# Edits to a minibinder against an Mrr-like N-terminal domain protein

The target was the restriction system protein Mrr-like N-terminal domain-containing protein from the Parcubacteria group.

Target sequence, possibly a single domain of the protein: MDNTNFEQKILERMSALEQRVDKLENGGSKTVNAHGVAKKLSIKEFIMTKKLDDDVKRTLAIAYFIEHMENTKPFNTEDLKKAFRLAKISLPLNINDKINMNIRVGRIMEAEEKKDSKKAWELTATGETFVENELNK

Starting binder: GPLGPEERIDEELRREEEERDRLYRMAMPELPEEPLTLEEAEEMARETVEALPPKAKKVIKEQIKDNFDEMSDNKQLFFAAVYMLLKAQ

Folding the sequences together gives this model.
Amino acid sequence: MDNTNFEQKILERMSALEQRVDKLENGGSKTVNAHGVAKKLSIKEFIMTKKLDDDVKRTLAIAYFIEHMENTKPFNTEDLKKAFRLAKISLPLNINDKINMNIRVGRIMEAEEKKDSKKAWELTATGETFVENELNK
Amino acid sequence: GPLGPEERIDEELRREEEERDRLYRMAMPELPEEPLTLEEAEEMARETVEALPPKAKKVIKEQIKDNFDEMSDNKQLFFAAVYMLLKAQ
Repeated sequence: MDNTNFEQKILERMSALEQRVDKLENGGSKTVNAHGVAKKLSIKEFIMTKKLDDDVKRTLAIAYFIEHMENTKPFNTEDLKKAFRLAKISLPLNINDKINMNIRVGRIMEAEEKKDSKKAWELTATGETFVENELNK
Repeated sequence: GPLGPEERIDEELRREEEERDRLYRMAMPELPEEPLTLEEAEEMARETVEALPPKAKKVIKEQIKDNFDEMSDNKQLFFAAVYMLLKAQ
């Protein structure tokens, strides 16, 4: 059922991508925007206070920061990826897997509504307490 | 002394994370920056799946499904082919 819908999606995507290759012409560039934000504690300063020895913990700590210090609640994968980049921490190979592991141990939960048409999440009270009390250096 | 309950959960989680990352990494060949053709993606996918241990099948299918919408075009084409091959087994 879910697998059947996913199979249909990937078959449609394979067909569309095949057509794209037949049209090999481009020239493109991207512009970059930057905006200043009022400062309290930087993400790097916060992360340096924490004992983060795996990506599951790094993902949780970063989620905590954006939720509590940047009012990003709920958050999706793009919110987390941006925060990893700002913190100068290497992205996990599979960030969704780290989110799911945090869900399994009750530290993150799925939000009721999507954000920007993507799955979104929040910390649970257990996850907040874990970051605040158990991850300190 | 022995680990407390929460430390045991986190140690177990770390071991599982390492194994899942290892298995997923087995499915990730180097992909070119140039657009892949469907034939190239399918051939790379066949080679990848042929080398996978049976235990990797479920983990890789789950991770493809979870991450598909976030993948680049080349990754989507490759991993779609991988997914379909793993499903057929």

The structures and binding effects described here, however plausible, were computed and not measured.

## Binder helix 3 and the target's N terminus

The binder carrying K65Q was predicted to outperform the starting design. In helix 3, K65 had formed a hydrogen bond with target N3 and rested against target F6. The glutamine kept the F6 contact and bonded to the backbone of target M1 instead. Nearby, binder N67 exchanged its hydrogen bonds to target N94 and N96 for one to the backbone of L93. A shorter, neutral amide may have suited the end of the target chain better than lysine, although the neighboring shifts could also have contributed. This mutant became the parent, the design on which further edits were made.

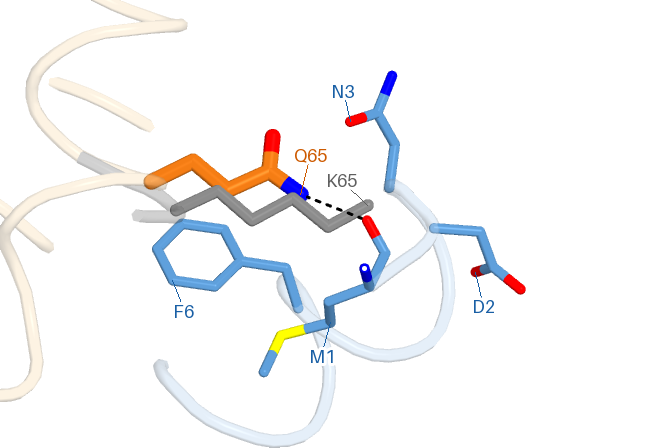
K65Q is shown with the old side chain in gray, the new one in orange, and target M1, D2, N3 and F6 in blue. Each close-up shows one of several predicted models, with close polar atoms joined by dashes; the text follows the consensus of the predictions, so the two can differ.

## Binder helix 1 and the surface around target M101

For the E17Y+L36Q+Y83M mutant, predicted affinity declined sharply. In the parent, E17 of helix 1 formed a salt bridge with target K98, accepted a hydrogen bond from the backbone of D55, and lay against V56 and M101. The backbone of binder L36, in a loop, bonded to target R20, while Y83 in helix 4 covered target F6 and I10. The mutant could not be placed reliably on the target, so its new contacts were unknown. Losing either the carboxylate or the aromatic ring could have been costly, but no single edit could be blamed, and none was kept.

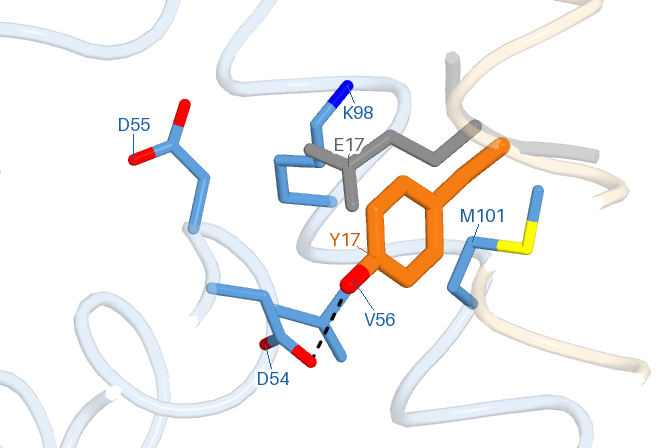
E17Y is shown with target D54, D55, V56, K98 and M101.

The L13A edit greatly decreased the binder's computed affinity for the target. L13 in helix 1 had nestled against target M101 and V105, and with alanine there the model found no dependable binding arrangement. A methyl group was probably too small to cover this nonpolar patch as leucine had. The parent was retained.

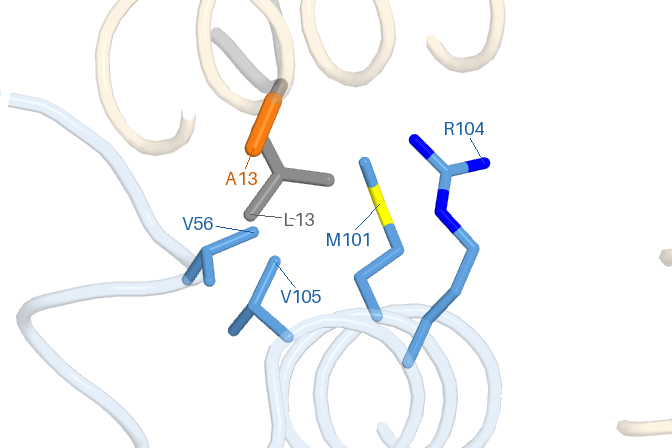
L13A is shown with target V56, M101, R104 and V105.

E17K was evaluated next and was predicted to be strongly detrimental. Binder E17 lay close to the acidic target residues D54 and D55, so a positive charge might have seemed a natural fit. However, lysine could neither pair with target K98 nor accept a hydrogen bond from a backbone amide, and the mutant had no well-defined position on the target. Those interactions apparently mattered more than any repulsion from the aspartates, and the edit was discarded.

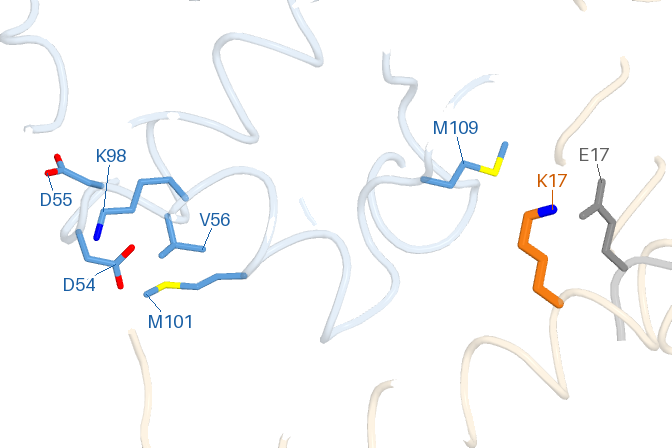
E17K is shown with target D54, D55, V56, K98, M101 and M109.

The binder carrying E17R+N67K fell far short of the parent in predicted binding. Arginine again put a positive charge where glutamate had paired with target K98. The second edit replaced an asparagine in helix 3 that bonded to the backbone of target L93 and touched N94. No trustworthy complex emerged, and both edits were dropped. Given the result for E17K, the charge reversal could have been enough, which left the effect of N67K unresolved.

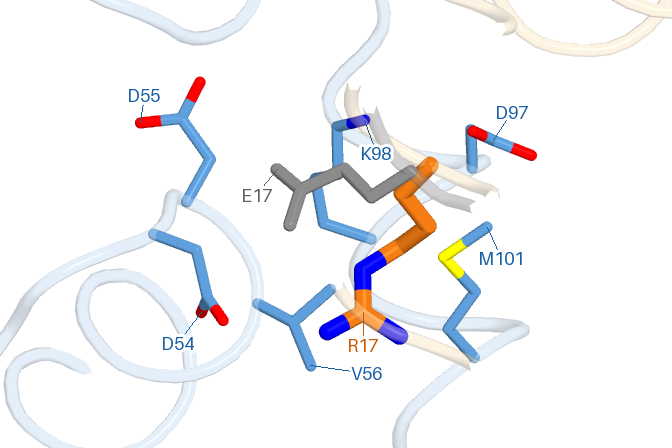
E17R, laid onto the earlier design's pose, is shown with target D54, D55, V56, D97, K98 and M101.

## Nonpolar contacts near target I10 and V105

For the F68W mutant, modelled affinity improved. F68 in binder helix 3 had lain against F6, I10 and R13 of the target's first helix. Tryptophan kept these partners and also reached K9. Its broader ring plausibly covered more of this face, where the hydrocarbon stems of lysine and arginine extended the nonpolar surface. Elsewhere, binder D66 and N67 regained hydrogen bonds to target N100 and N94, respectively, while Q63 lost its bonding to N94. The mutant became the parent.

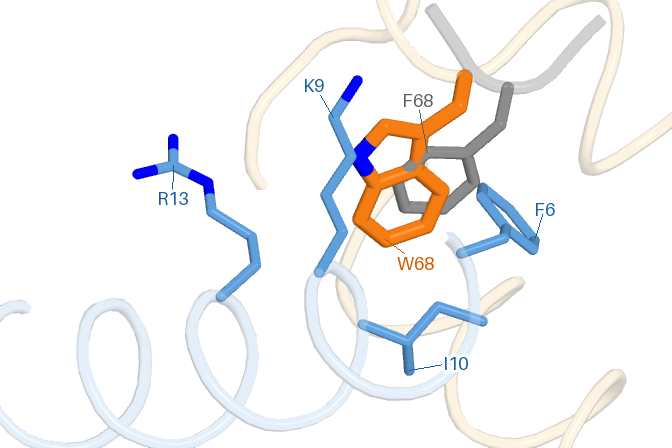
F68W is shown with target F6, K9, I10 and R13.

Together, L13Q+M84F greatly lowered predicted affinity. Glutamine at binder position 13 still touched target M101 and formed a hydrogen bond to its backbone, but it gave up V105. In helix 4, M84 had contacted only target I10, whereas phenylalanine also reached E7, L11 and M14. The wider contact therefore did not yield a better design. A polar amide on the nonpolar patch was a likely liability, in keeping with L13A, although crowding by the new ring could not be excluded. Neither edit was carried forward.

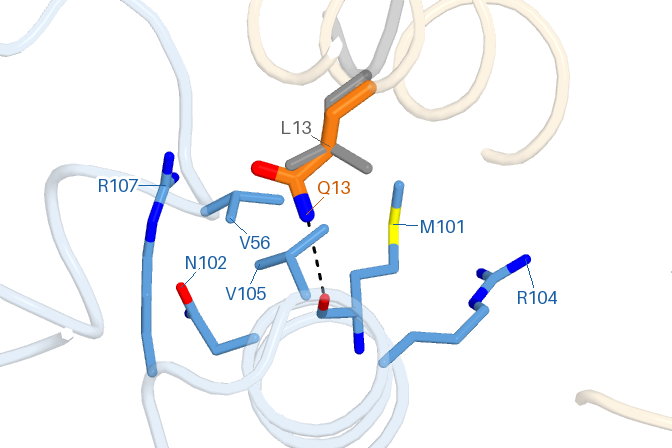
L13Q is shown with target V56, M101, N102, R104, V105 and R107.

## Charged side chains across the interface

The computed verdict on R20N+E70L+D73E was strongly unfavorable. Each original binder residue had made a salt bridge: R20 in helix 1 with target D97, E70 in helix 3 with target K81, and D73 in helix 4 with target R13. E70 had also formed a hydrogen bond with target T77. The mutant's placement was too uncertain for contacts to be assigned. Removing the charges at positions 20 and 70 seemed a likelier cause than lengthening the acid at 73, but the edits were not separated. The parent stood.

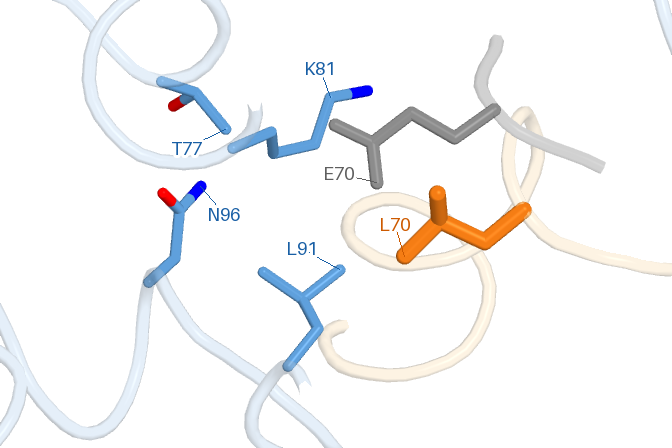
E70L is shown with target T77, K81, L91 and N96.

The binder with D21E+E42T+E70M was expected to bind much less well than the parent. D21 in helix 1 had paired with target K98 while lying near the acidic D55 and D97, a setting in which a longer acid might have been hard to accommodate. E42 in helix 2 had only grazed target M14. Methionine at position 70, like leucine, offered no carboxylate to target T77 and K81. The model again settled on no convincing complex, so these explanations remained tentative, and the edits were set aside.

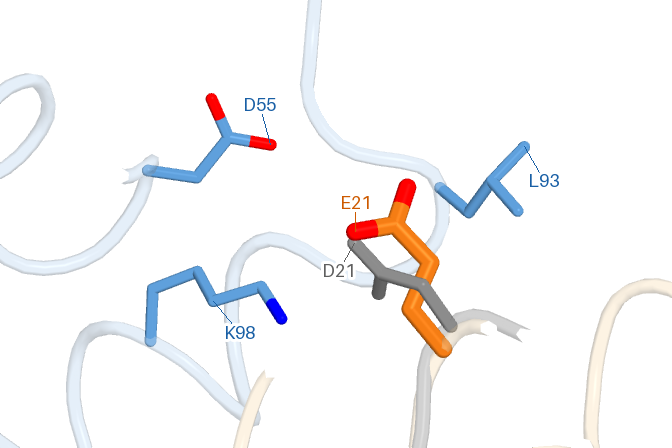
D21E is shown with target D55, L93 and K98.

For the E16Q+E70A mutant, computed affinity dropped steeply. E16 in binder helix 1 had formed a salt bridge with target R104 and leaned on M101, whereas glutamine lost the bridge and only brushed M101. Alanine at position 70 lost both the hydrogen bond to target T77 and the salt bridge to K81, which it now scarcely reached. Neutralizing acids that faced basic target residues probably explained the decline, though the share of each edit was unknown. The mutant was not kept.

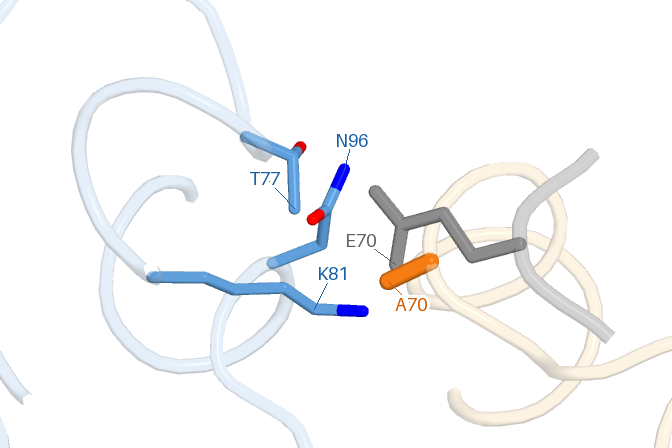
E70A is shown with target T77, K81 and N96.

The R20E+T37L edits decreased the binder's predicted affinity. Binder R20 had lain against target D97 and paired with it, and glutamate turned that attraction into a close approach of like charges. Position 37, in a loop, made no consistent contact with the target as either threonine or leucine. The charge reversal was thus the more probable cause, although binder D66 also lost its hydrogen bond to target N100. The parent was unchanged.

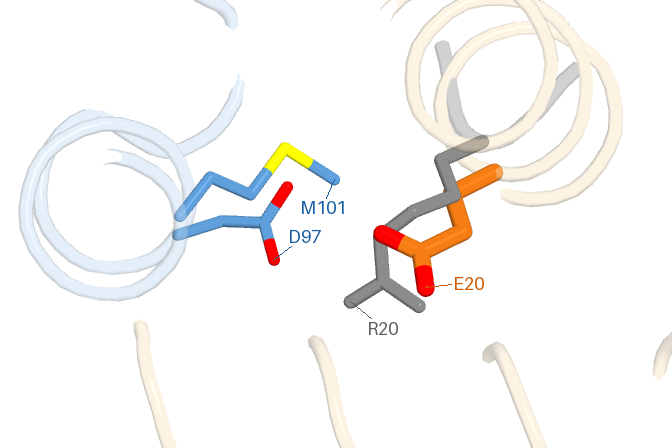
R20E is shown with target D97 and M101.

## Binder helices 1 and 4 and neighboring positions

L13I was computed to be detrimental, though less severely than L13A. Isoleucine kept the contact with target V105 and gained V56, but lost M101. Because the two side chains are equal in size and similarly nonpolar, the result suggested that shape mattered as well. Branching nearer the backbone may have kept isoleucine from reaching the methionine. Leucine was retained.

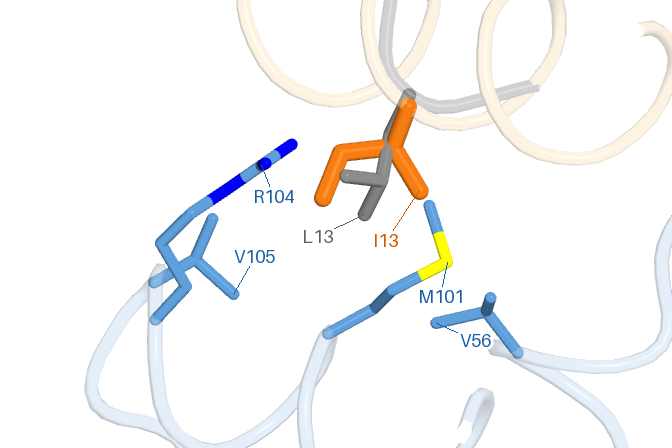
L13I is shown with target V56, M101, R104 and V105.

The binder carrying Q76D underperformed the parent in predicted binding. Q76 in helix 4 had formed a hydrogen bond with target R13 and lain along its side chain. Aspartate replaced these contacts with a salt bridge, but binder I64 lost touch with target F6, and W68 with target K9. Since binder D73 already paired with R13, another acid may have added too little to offset the lost packing. The edit was not adopted.

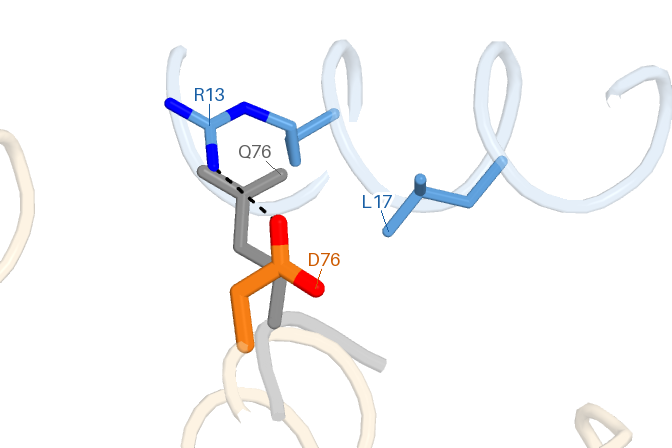
Q76D is shown with target R13 and L17.

For the E6A mutant, predicted affinity held roughly steady. E6, near the start of binder helix 1, had touched target F130 and sat close to the like-charged E134. Alanine had no lasting contact with the target. Either the lost packing and the relieved repulsion offset each other, or this peripheral position contributed little. The parent was kept.

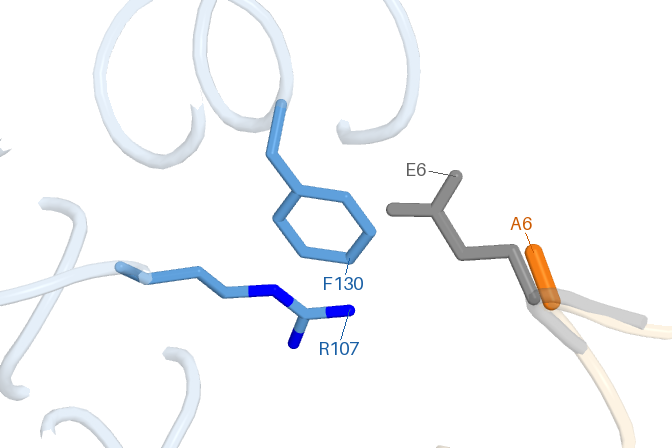
E6A is shown with target R107 and F130.

The paired edits V59F+D73E increased modelled affinity. V59 in binder helix 3 had made no regular contact with the target, and phenylalanine only skimmed target D97. Glutamate at position 73 preserved the salt bridge to target R13 but lost the aspartate's contact with L17. Elsewhere, binder E17 gained a hydrogen bond to the backbone of target V56, and Q63 regained one to N94. A subtle repositioning may have helped, but neither edit could be credited alone. D73E, earlier part of a much poorer mutant, was evidently acceptable in this combination, which became the parent.

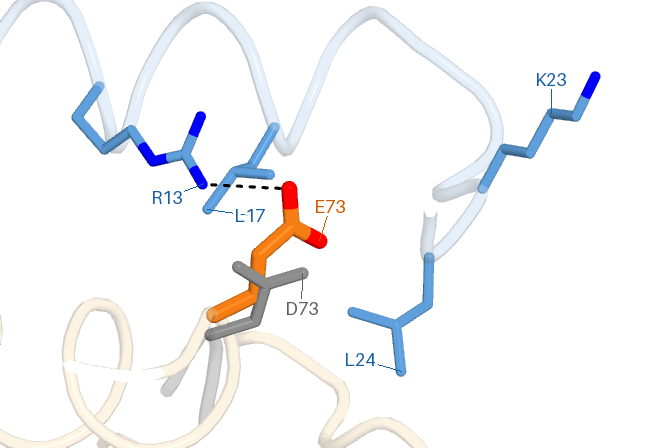
D73E is shown with target R13, L17, K23 and L24.

The predicted effect of M28A+E70D+F79Y was beneficial. Binder positions 28, in a loop, and 79, in helix 4, had no persistent target contact before or after editing. At position 70, aspartate kept the hydrogen bond to target T77, packed against that residue and added a hydrogen bond to N96. Its salt bridge went to target K118 instead of K81. The shorter acid may have fitted this polar site more closely while keeping the charge that leucine, methionine and alanine lacked, although indirect effects of the other edits remained possible. All three edits were carried forward.

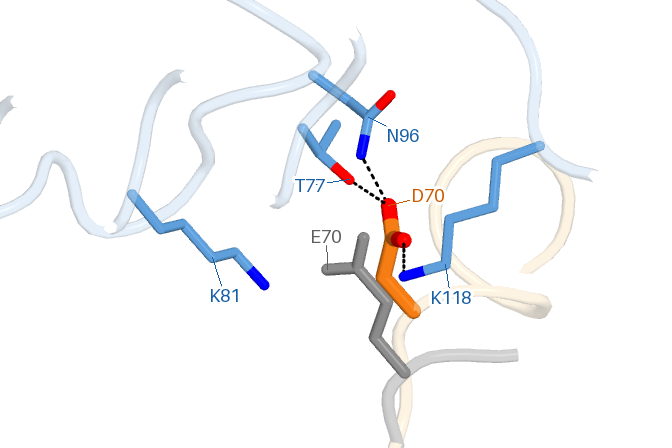
E70D is shown with target T77, K81, N96 and K118.

The binder carrying A80V was predicted to bind far less well than the parent. Both alanine and valine at this helix 4 position lay against target I10 and M14, so the local contacts did not explain the loss. The branched side chain may have crowded a tight junction between helices. Consistent with a shift of the binder, its K61 gained a hydrogen bond to target N3 while D66 lost the one to N100. Alanine was retained.

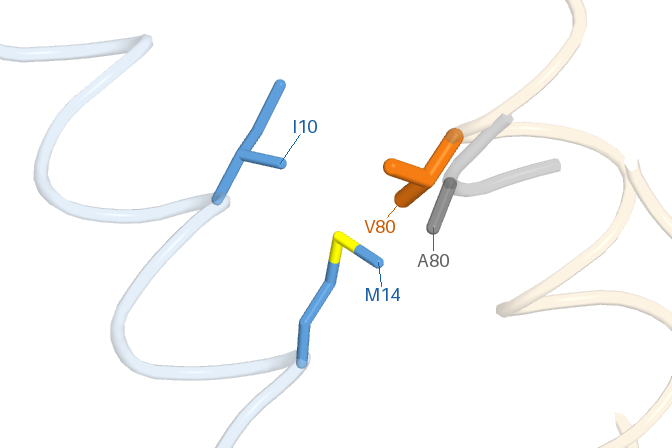
A80V is shown with target I10 and M14.

## The complete interface

The best design combined M28A, V59F, K65Q, F68W, E70D, D73E and F79Y. It was predicted to bind far better than the starting design, and its interface was modelled with confidence.

Final binder: GPLGPEERIDEELRREEEERDRLYRMAAPELPEEPLTLEEAEEMARETVEALPPKAKKFIKEQIQDNWDDMSENKQLFYAAVYMLLKAQ

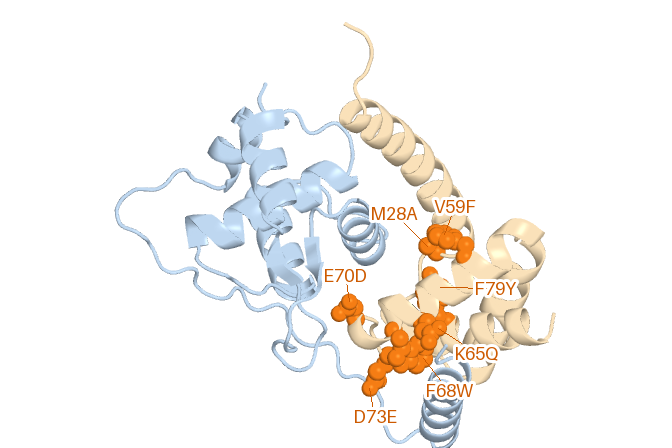
The final complex is shown with the target in pale blue, the binder in pale orange, and the side chains that differ from the start as orange spheres.

The predictions favored a binder that engaged two regions of this target. Around target M101, they favored leucine at binder position 13 to cover M101 and V105, and glutamate at 17 to meet K98 and the backbone of D55 and V56. Binder E16, R20 and D21 paired with target R104, D97 and K98, respectively, and appeared worth keeping, although they were altered only in combined edits.

Along the target's first helix, the predictions favored a broad aromatic ring at binder position 68, neutral glutamines at 65 and 76, and a small alanine at 80. The best design also kept Y83 against target F6 and I10 and an acid at 73 opposite R13. Between the two regions, an acid at binder position 70, aspartate in the best design, appeared to suit target T77, N96 and K118.

The predictions disfavored shrinking or reshaping binder L13, placing a positive charge at 17, adding an acid at 76 and enlarging A80 to valine. Less directly, they argued against a polar residue at 13 and against removing the charges at 16, 20 and 70. An added salt bridge or a wider contact did not reliably improve predicted binding when established interactions were lost along the way.